# Reshaping a helical minibinder against a DUF2267 protein

The target was a DUF2267 domain-containing protein from unclassified Planctomycetota, possibly a single domain of it.

Target sequence: MTTTGVRTFDQSVEITREWLQEVQEQMGLEDEQRAFRVTRAILQTLRDRLTVEEAAEFAAQLPMLLQGVFYHGWSPTGKPVKIRNRQEFLDRVAENLMREQDPEEACRVVFSVLKQKMTGGEIEDVKRILPEPIRNLWP

Starting 71-residue minibinder: SDIDEFIEMLKQAAAILTVIKKMQAKKVKKAKKKGDKKKYKKALKKLIKLIRQYQRFKRFLDAVVARRAQQ

A model of the two together, with the target as the first chain:
């Protein structure tokens, strides 16, 4: 039996920071806190649009710290939220972004960074999960 | 304090995963009771995946809690 708790936590923090730094760099954001808020906006908007089963499948692909962010403040009751098209999705993302931030760019960057961290099998799973109207935001 | 807020967030996530597992377990029981072998096998496979997801997440939560206790 191994005591891996401290190392597992440190590794998850490191992975998450690397992910956020890449979002920060690609969007030209001032700091990691802004990258975190962008990432949260995308993940939580997507979470609400997915069925409960799809949300669990998608979250399983995330680093553990971001799984916590994904579920934070979420209720499985009343899901999926009706988001009928791409523009409605982006409008909901924008509600949680700063006014100067482009929601489409934010979504494409976050999805791109997420894809970079996945295997081929995981990528195919995400493509199946993503609602058709927003699938083309996935690179 | 920030880590305490993070632990609370993770505890909420674990509770949500528990609810999702229970919902899926009810689907498995229902499919077994109806004798629908296709639905039963499909539902059971999904439940097993959810249990494994929960176990991985719970181990992570316990690790975060243990790290906080060392401070």
């Amino acid at each position: 039996m191994t005591t891996t708790g401290v190392r597992t936590f440190d590794q998850s923090v490191e992975i998450t920071r690397e992910w956020l730094q890449e979002v920060q760099e690609q969007m030209g954001l001032e700091d990691e806190q802004r990258a975190f808020r962008v990432t949260r906006a995308i993940l939580q908007t997507l979470r609400d649009r997915l069925t409960v089963e799809e949300a669990a499948e998608f979250a399983a692909q995330l680093p553990m710290l971001l799984q916590g962010v994904f579920y934070h403040g979420w209720s499985p009751t009343g899901k999926p939220v009706k988001i009928r098209n791409r523009q409605e999705f982006l409008d909901r993302v924008a509600e949680n972004l700063m006014r100067e931030q482009d929601p489409e760019e934010a979504c494409r960057v976050v999805f791109s960074v997420l894809k970079q961290k996945m295997t081929g099998g995981e990528i195919e799973d995400v493509k199946r999960i993503l609602p058709e109207p927003i699938r083309n935001l996935w690179p | 304090s920030d880590i305490d807020e993070f632990i609370e967030m993770l505890k909420q996530a674990a509770a949500i995963l528990t609810v999702i597992k229970k919902m899926q377990a009810k689907k498995v029981k229902k499919a077994k009771k109806k004798g629908d072998k296709k639905k039963y096998k499909k539902a059971l496979k999904k439940l097993i995946k959810l249990i494994r997801q929960y176990q991985r997440f719970k181990r992570f939560l316990d690790a975060v809690v243990a790290r906080r206790a060392q401070q």

The binder laid two helices across a largely helical site. Helix 1 followed the target from Leu65 past Tyr71 and His72 to Trp74. Helix 2 ran from the target's Glu53 over Ala60 and Met64 to Phe9 and Asp10. All structures and outcomes here were predicted computationally and assessed at the interface, not measured. Each step mutated the template, meaning the best binder so far.

## Along the two helices

The first step combined Ile3Thr, in helix 1, with Lys46Thr, in helix 2. Ile3 had grazed target Phe9, and Lys46 had formed a salt bridge with target Glu53. The modelled complex appeared about as stable as the template, which was retained. Thr46 hydrogen-bonded to the same glutamate, perhaps making up for the lost charge pair.

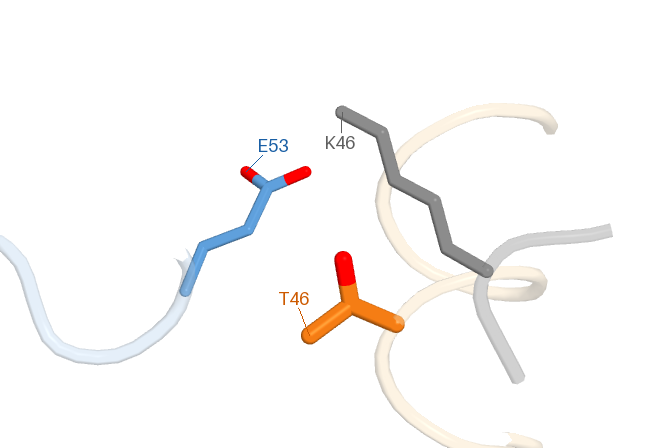
Lys46Thr beside target Glu53, with the old side chain gray, the new one orange and target residues blue. Dashes in these pictures mark polar contacts in a single prediction; some don't hold up in repeat predictions, and the text doesn't count them.

Leu50Met and Phe57Glu changed the middle of helix 2, where Leu50 had brushed target Ala56 and Phe57 had rested on target Gln67. The pair was predicted to disfavor binding strongly. Met50 made only glancing contacts, while Glu57 lay against target Met64. Replacing an aromatic ring with a carboxylate beside that nonpolar side chain was plausibly costly.

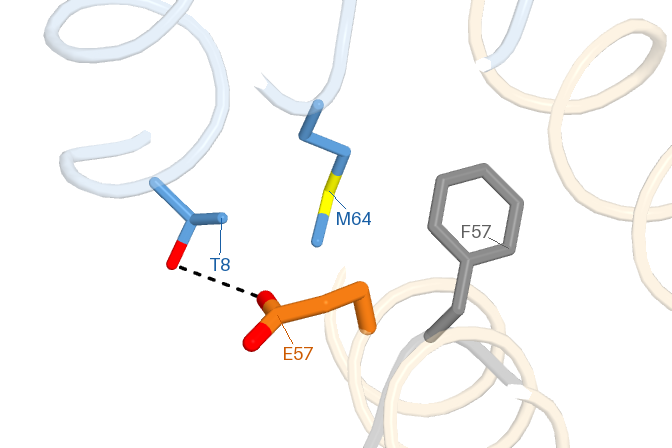
Phe57Glu near target Thr8 and Met64, with the old binder laid onto the new pose.

Gln12Ala and Gln53Phe replaced one glutamine skimming target His72 and Gly73 and another lying against target Ala60. Expected affinity fell sharply. The variant could not be placed reliably on the target, leaving no contacts to explain the loss.

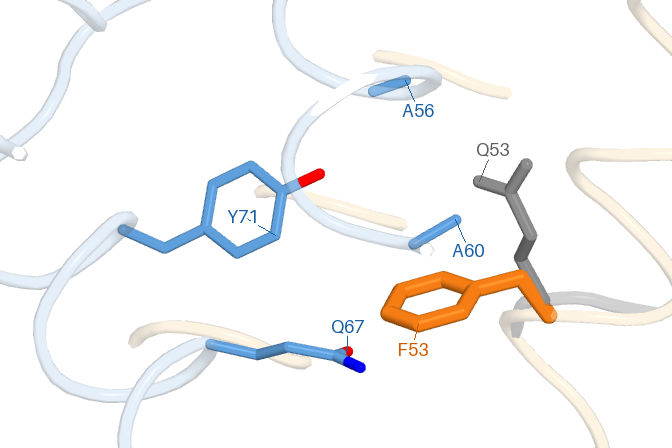
Gln53Phe with target Ala56, Ala60, Gln67 and Tyr71.

Next came Met9Glu with Arg56Val. Met9, in helix 1, had covered target Gly68, Val69 and His72, whereas Arg56 had only just reached target Met64. The predicted complex appeared far less stable than the template. Val56 settled against that methionine, but Glu9 kept only the histidine contact, suggesting that a charged side chain suited the glycine and valine patch poorly.

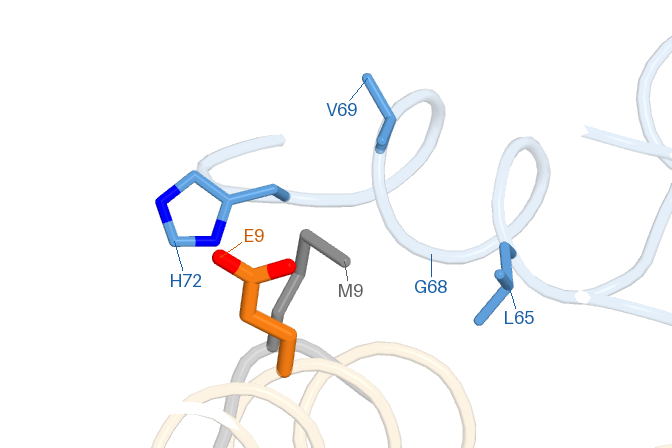
Met9Glu with target Leu65, Gly68, Val69 and His72.

Phe6Tyr and Ile16Met altered helix 1, where Phe6 had touched target Leu65 and Ile16 had met target Tyr71 and Trp74. The pair was computed to be roughly binding-neutral and was not kept. Tyr6 preserved the leucine contact. Met16 held only the tryptophan, but binder Ile20 now reached target Tyr71, possibly compensating.

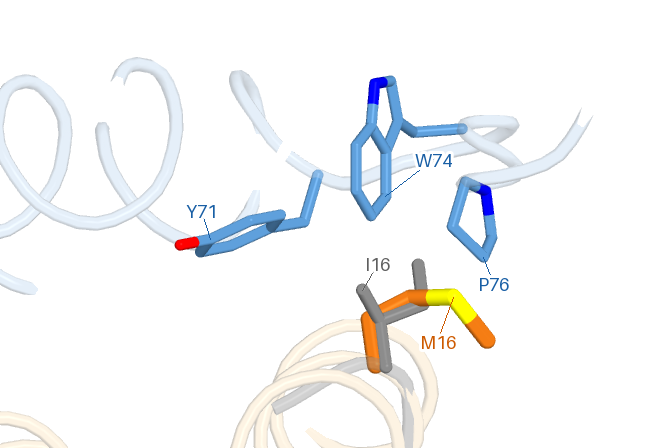
Ile16Met with target Tyr71, Trp74 and Pro76.

Ala13Pro and Leu17Arg replaced helix 1 residues that had both leaned on target Tyr71. Predicted affinity dropped steeply, and no dependable bound arrangement emerged. Proline lacks the backbone amide hydrogen that a helix relies on, making it a reasonable suspect, although its effect was not separated from the arginine's.

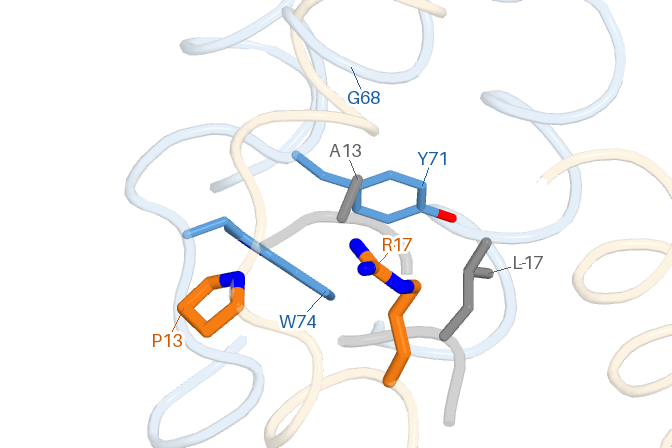
Ala13Pro and Leu17Arg near target Gly68, Tyr71 and Trp74, with the variant laid onto the earlier design's pose.

Ile3Met, at the edge of target Phe9, was paired with Met9Gly, which removed the side chain over target Gly68, Val69 and His72. The modelled complex looked much less stable. Met3 found no lasting partner and Gly9 scarcely reached the histidine. Binder Leu17 also lost target Tyr71, and binder Ile20 lost target Ala56 and Trp74. Glycine may have both left a gap and loosened the helix.

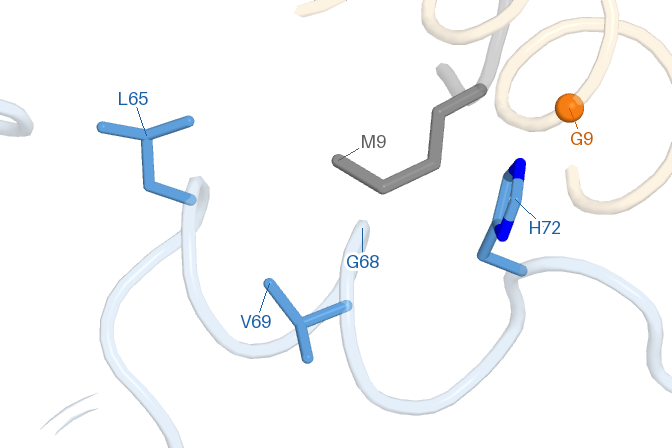
Met9Gly with target Leu65, Gly68, Val69 and His72.

Ile20Leu and Gln53Val followed. Ile20 had nestled among target Val52, Ala56 and Trp74, and Gln53 against target Ala60. In the prediction, the mutations heavily disfavored binding. Leu20 lost its alanine contact and Val53 hardly reached its own, so both shapes may have fitted this stretch of small target side chains less well.

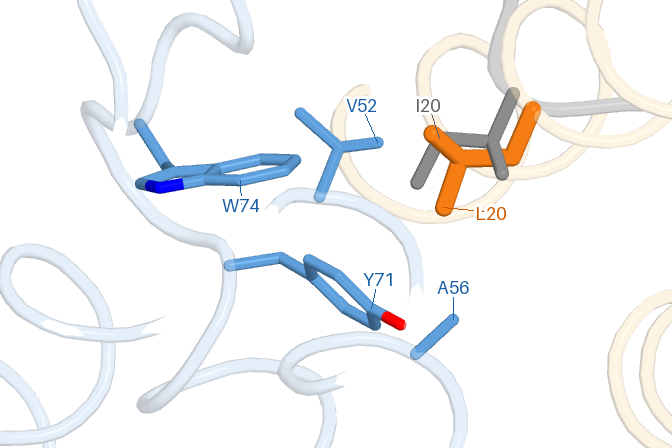
Ile20Leu with target Val52, Ala56, Tyr71 and Trp74.

Ala13Asn and Arg56Phe changed the alanine against target Tyr71 and the arginine at the fringe of target Met64. Affinity was expected to decrease greatly. With no trustworthy placement, contacts offered no explanation, though both replacements of Ala13 were consistent with a need for a small, helix-favoring residue.

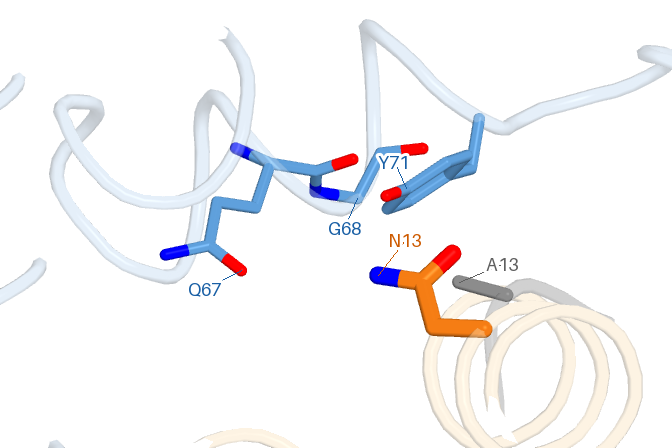
Ala13Asn with target Gln67, Gly68 and Tyr71.

## Around target Gln67 and His72

Asp2Glu and Leu17Lys altered an aspartate with no regular target partner and the leucine on target Tyr71. The modelled complex appeared more stable, and this variant became the template. Glu2 remained free, while Lys17 kept the tyrosine contact and hydrogen-bonded to target Gln67. Lysine probably suited the spot because its hydrocarbon stem can lie along a ring while its amine reaches a polar partner. Elsewhere, binder Ile20 gained target Tyr71 and binder Phe6 left target Leu65.

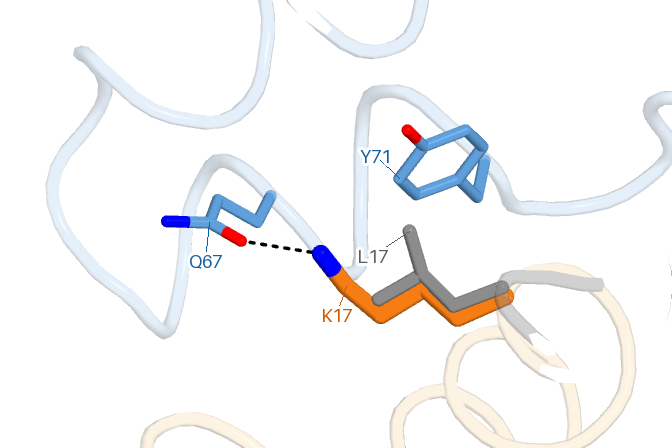
Leu17Lys with target Gln67 and Tyr71.

Phe6Trp and Gln12Glu were made on that template, where Phe6 had no persistent contact and Gln12 lay on target His72, hydrogen-bonded to the backbone of target Gly73. They were predicted to favor binding, and both were carried forward. Trp6 reached target Leu65 and Val69, although binder Met9 gave up target Gly68 and Val69. Glu12 kept the glutamine's contacts and added a hydrogen bond to the histidine. The larger ring, the added bond or both could have accounted for the gain.

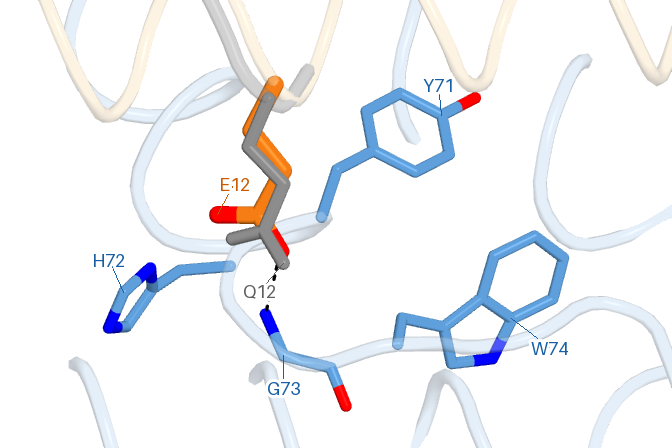
Gln12Glu with target Tyr71, His72, Gly73 and Trp74.

## The central face and its rim

Met9Leu and Gln53Phe replaced residues resting on target His72 and Ala60, respectively. Predicted affinity stayed about level, and the template stood. Leu9 kept the histidine contact, Phe53 spanned target Glu57 and Ala60, and binder Lys49 formed a salt bridge with that glutamate. This tolerance of Phe53 cast suspicion on its earlier partner, Gln12Ala, though the template had changed since.

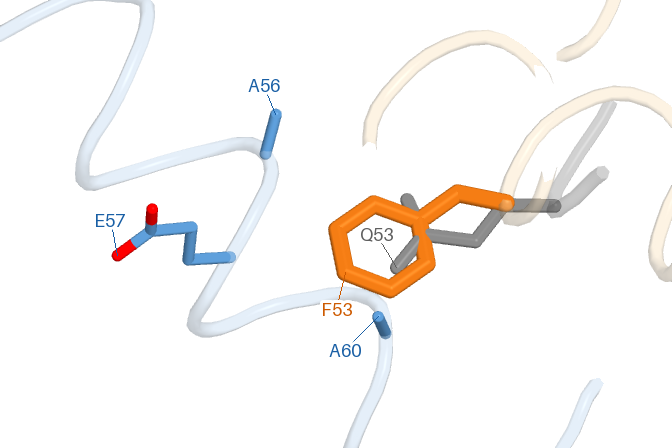
Gln53Phe with target Ala56, Glu57 and Ala60.

Glu5Asp and Val19Glu lay on the margins of helix 1, where Glu5 had no stable target contact and Val19 had brushed target Pro76. The computed complex appeared far less stable. Neither new residue engaged the target, and the binder shifted, parting its Leu10 from target Leu65 and its Ile20 from target Tyr71, and breaking the bond from its Lys17 to target Gln67. The local contacts did not explain the shift.

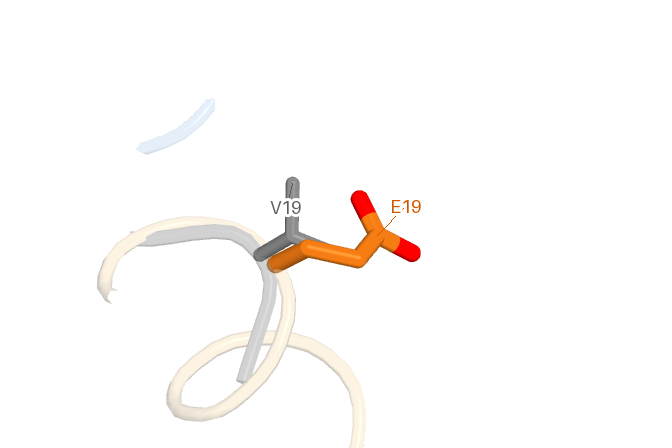
Val19Glu, with the old binder laid onto the new pose and no target residue close enough to be drawn.

Lys17Tyr came with Phe57Thr. Lys17 had bridged target Gln67 and Tyr71, and Phe57 had covered target Met64 and Gln67. The combination was predicted to disfavor binding. Tyr17 packed against and hydrogen-bonded to both of the lysine's partners, but Thr57 retained only the methionine, and binder Leu10 and Ile20 lost target Leu65 and Tyr71, respectively. Lost packing may have outweighed the added hydrogen bonding.

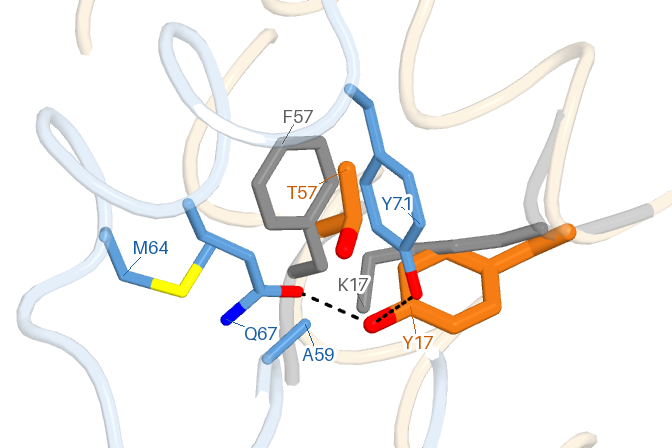
Lys17Tyr and Phe57Thr with target Ala59, Met64, Gln67 and Tyr71.

Met9Ser and Phe60Tyr put a hydroxyl on each helix. Met9 had touched target His72, while Phe60 had sat among target Thr8, Phe9, Ser12, Met64 and Leu65. Expected affinity decreased. Ser9 hydrogen-bonded to the backbone of target Gly68, but Tyr60 kept only target Thr8 and Met64. Its hydroxyl may have fitted that largely nonpolar pocket poorly, and losing the methionine may also have mattered.

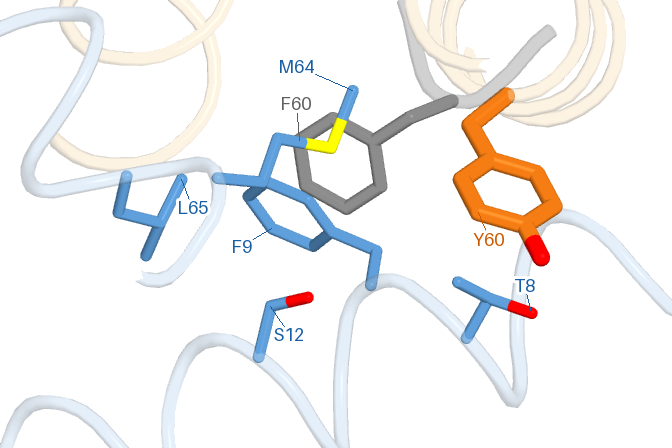
Phe60Tyr with target Thr8, Phe9, Ser12, Met64 and Leu65.

Trp6Tyr and Glu12Met exchanged the ring on target Leu65 and Val69 and the glutamate bonded to target His72 and Gly73. The modelled complex appeared much less stable than the template. Tyr6 made no sustained contact, and Met12 lay on the histidine without hydrogen bonds. Reduced nonpolar reach and lost polar anchoring could each have contributed.

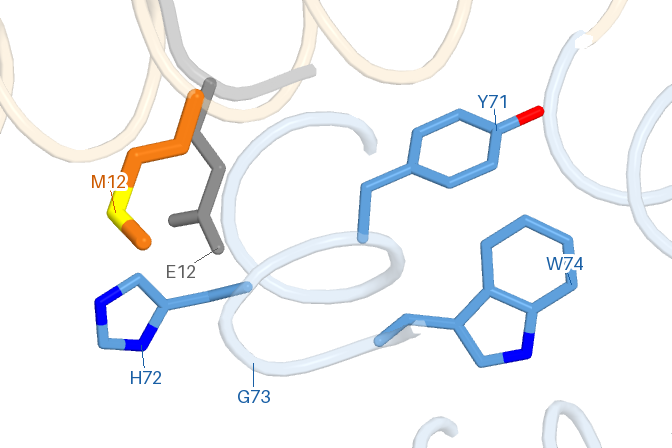
Glu12Met with target Tyr71, His72, Gly73 and Trp74.

## Helix 2 and the target's N-terminal region

Gln53Trp enlarged the residue on target Ala60, while Arg67Glu reversed the charge of one that had touched target Val6 and Phe9 and formed a salt bridge with target Asp10. Together they were predicted to favor binding, giving a new template. Trp53 covered target Glu57 and Ala60. Glu67 hydrogen-bonded to the backbone of target Arg7 and Thr8 and to the threonine's side chain, plausibly capping the start of that helix, where free amides welcome a carboxylate. Binder Ile3 also gained target Thr4 and Val6, and binder Trp6 reached target Phe36. Neither mutation could be credited alone.

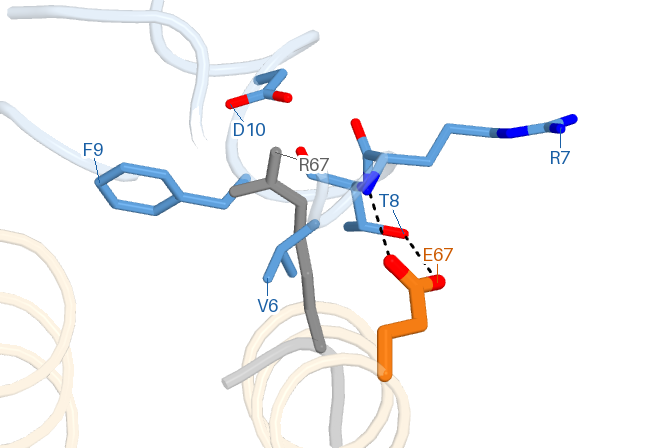
Arg67Glu with target Val6, Arg7, Thr8, Phe9 and Asp10.

Leu50Ala and Val64Ala shortened a leucine grazing target Ala56 and a valine set against target Thr8 and Phe9. Computed affinity decreased, so the template was retained. Ala50 had no consistent contact and Ala64 kept only the phenylalanine. A new salt bridge from binder Lys27 to target Glu53, and contact between binder Trp53 and target Ala56, apparently did not make up for the lost nonpolar bulk.

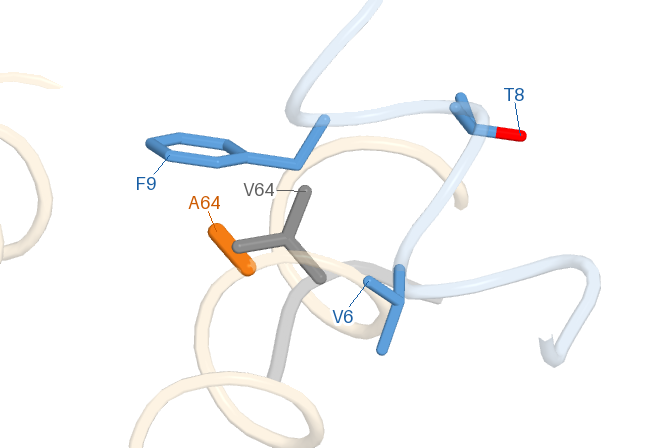
Val64Ala with target Val6, Thr8 and Phe9.

## The interface as a whole

The best design overall carried Asp2Glu, Phe6Trp, Gln12Glu, Leu17Lys, Gln53Trp and Arg67Glu. It was predicted to bind far better than the starting design, through a confidently modelled interface.

Final sequence: SEIDEWIEMLKEAAAIKTVIKKMQAKKVKKAKKKGDKKKYKKALKKLIKLIRWYQRFKRFLDAVVAERAQQ

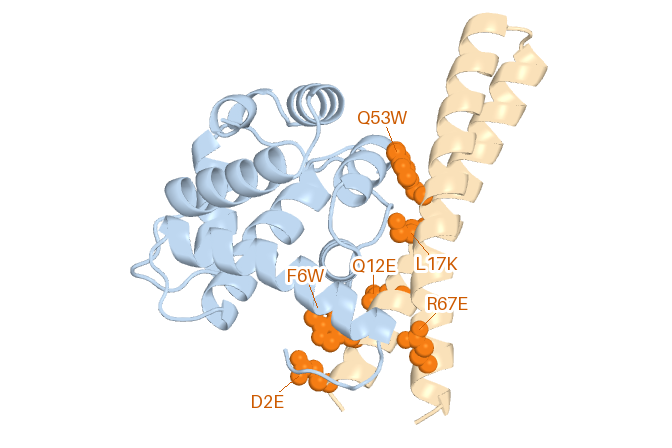
The whole final complex, with the target pale blue, the binder pale orange and side chains that differ from the start as orange spheres.

Because mutations came in pairs, preferences at single positions remain inferences. On binder helix 1, the predictions favor tryptophan at 6 against target Phe9, Phe36, Leu65 and Val69, methionine or leucine at 9, and a small alanine at 13. Nonpolar residues at 16 and 20, preferably isoleucine at 20, cover target Tyr71 and Trp74. Polar groups suit positions with a definite partner: glutamate at 12 for target His72 and Gly73, and lysine at 17 for target Gln67.

On helix 2, the predictions favor tryptophan at 53 over target Ala60, phenylalanines at 57 and 60 around target Met64, and retained bulk at 50 and 64. Glutamate at 67 suits the backbone of target Arg7 and Thr8.

They argue against glycine or polar residues at binder position 9, proline or asparagine at 13, nonpolar residues at 12, small or charged residues at 57, and a hydroxyl on the ring at 60. They also counsel care at rim positions such as 5 and 19, where little direct contact did not mean freedom to change.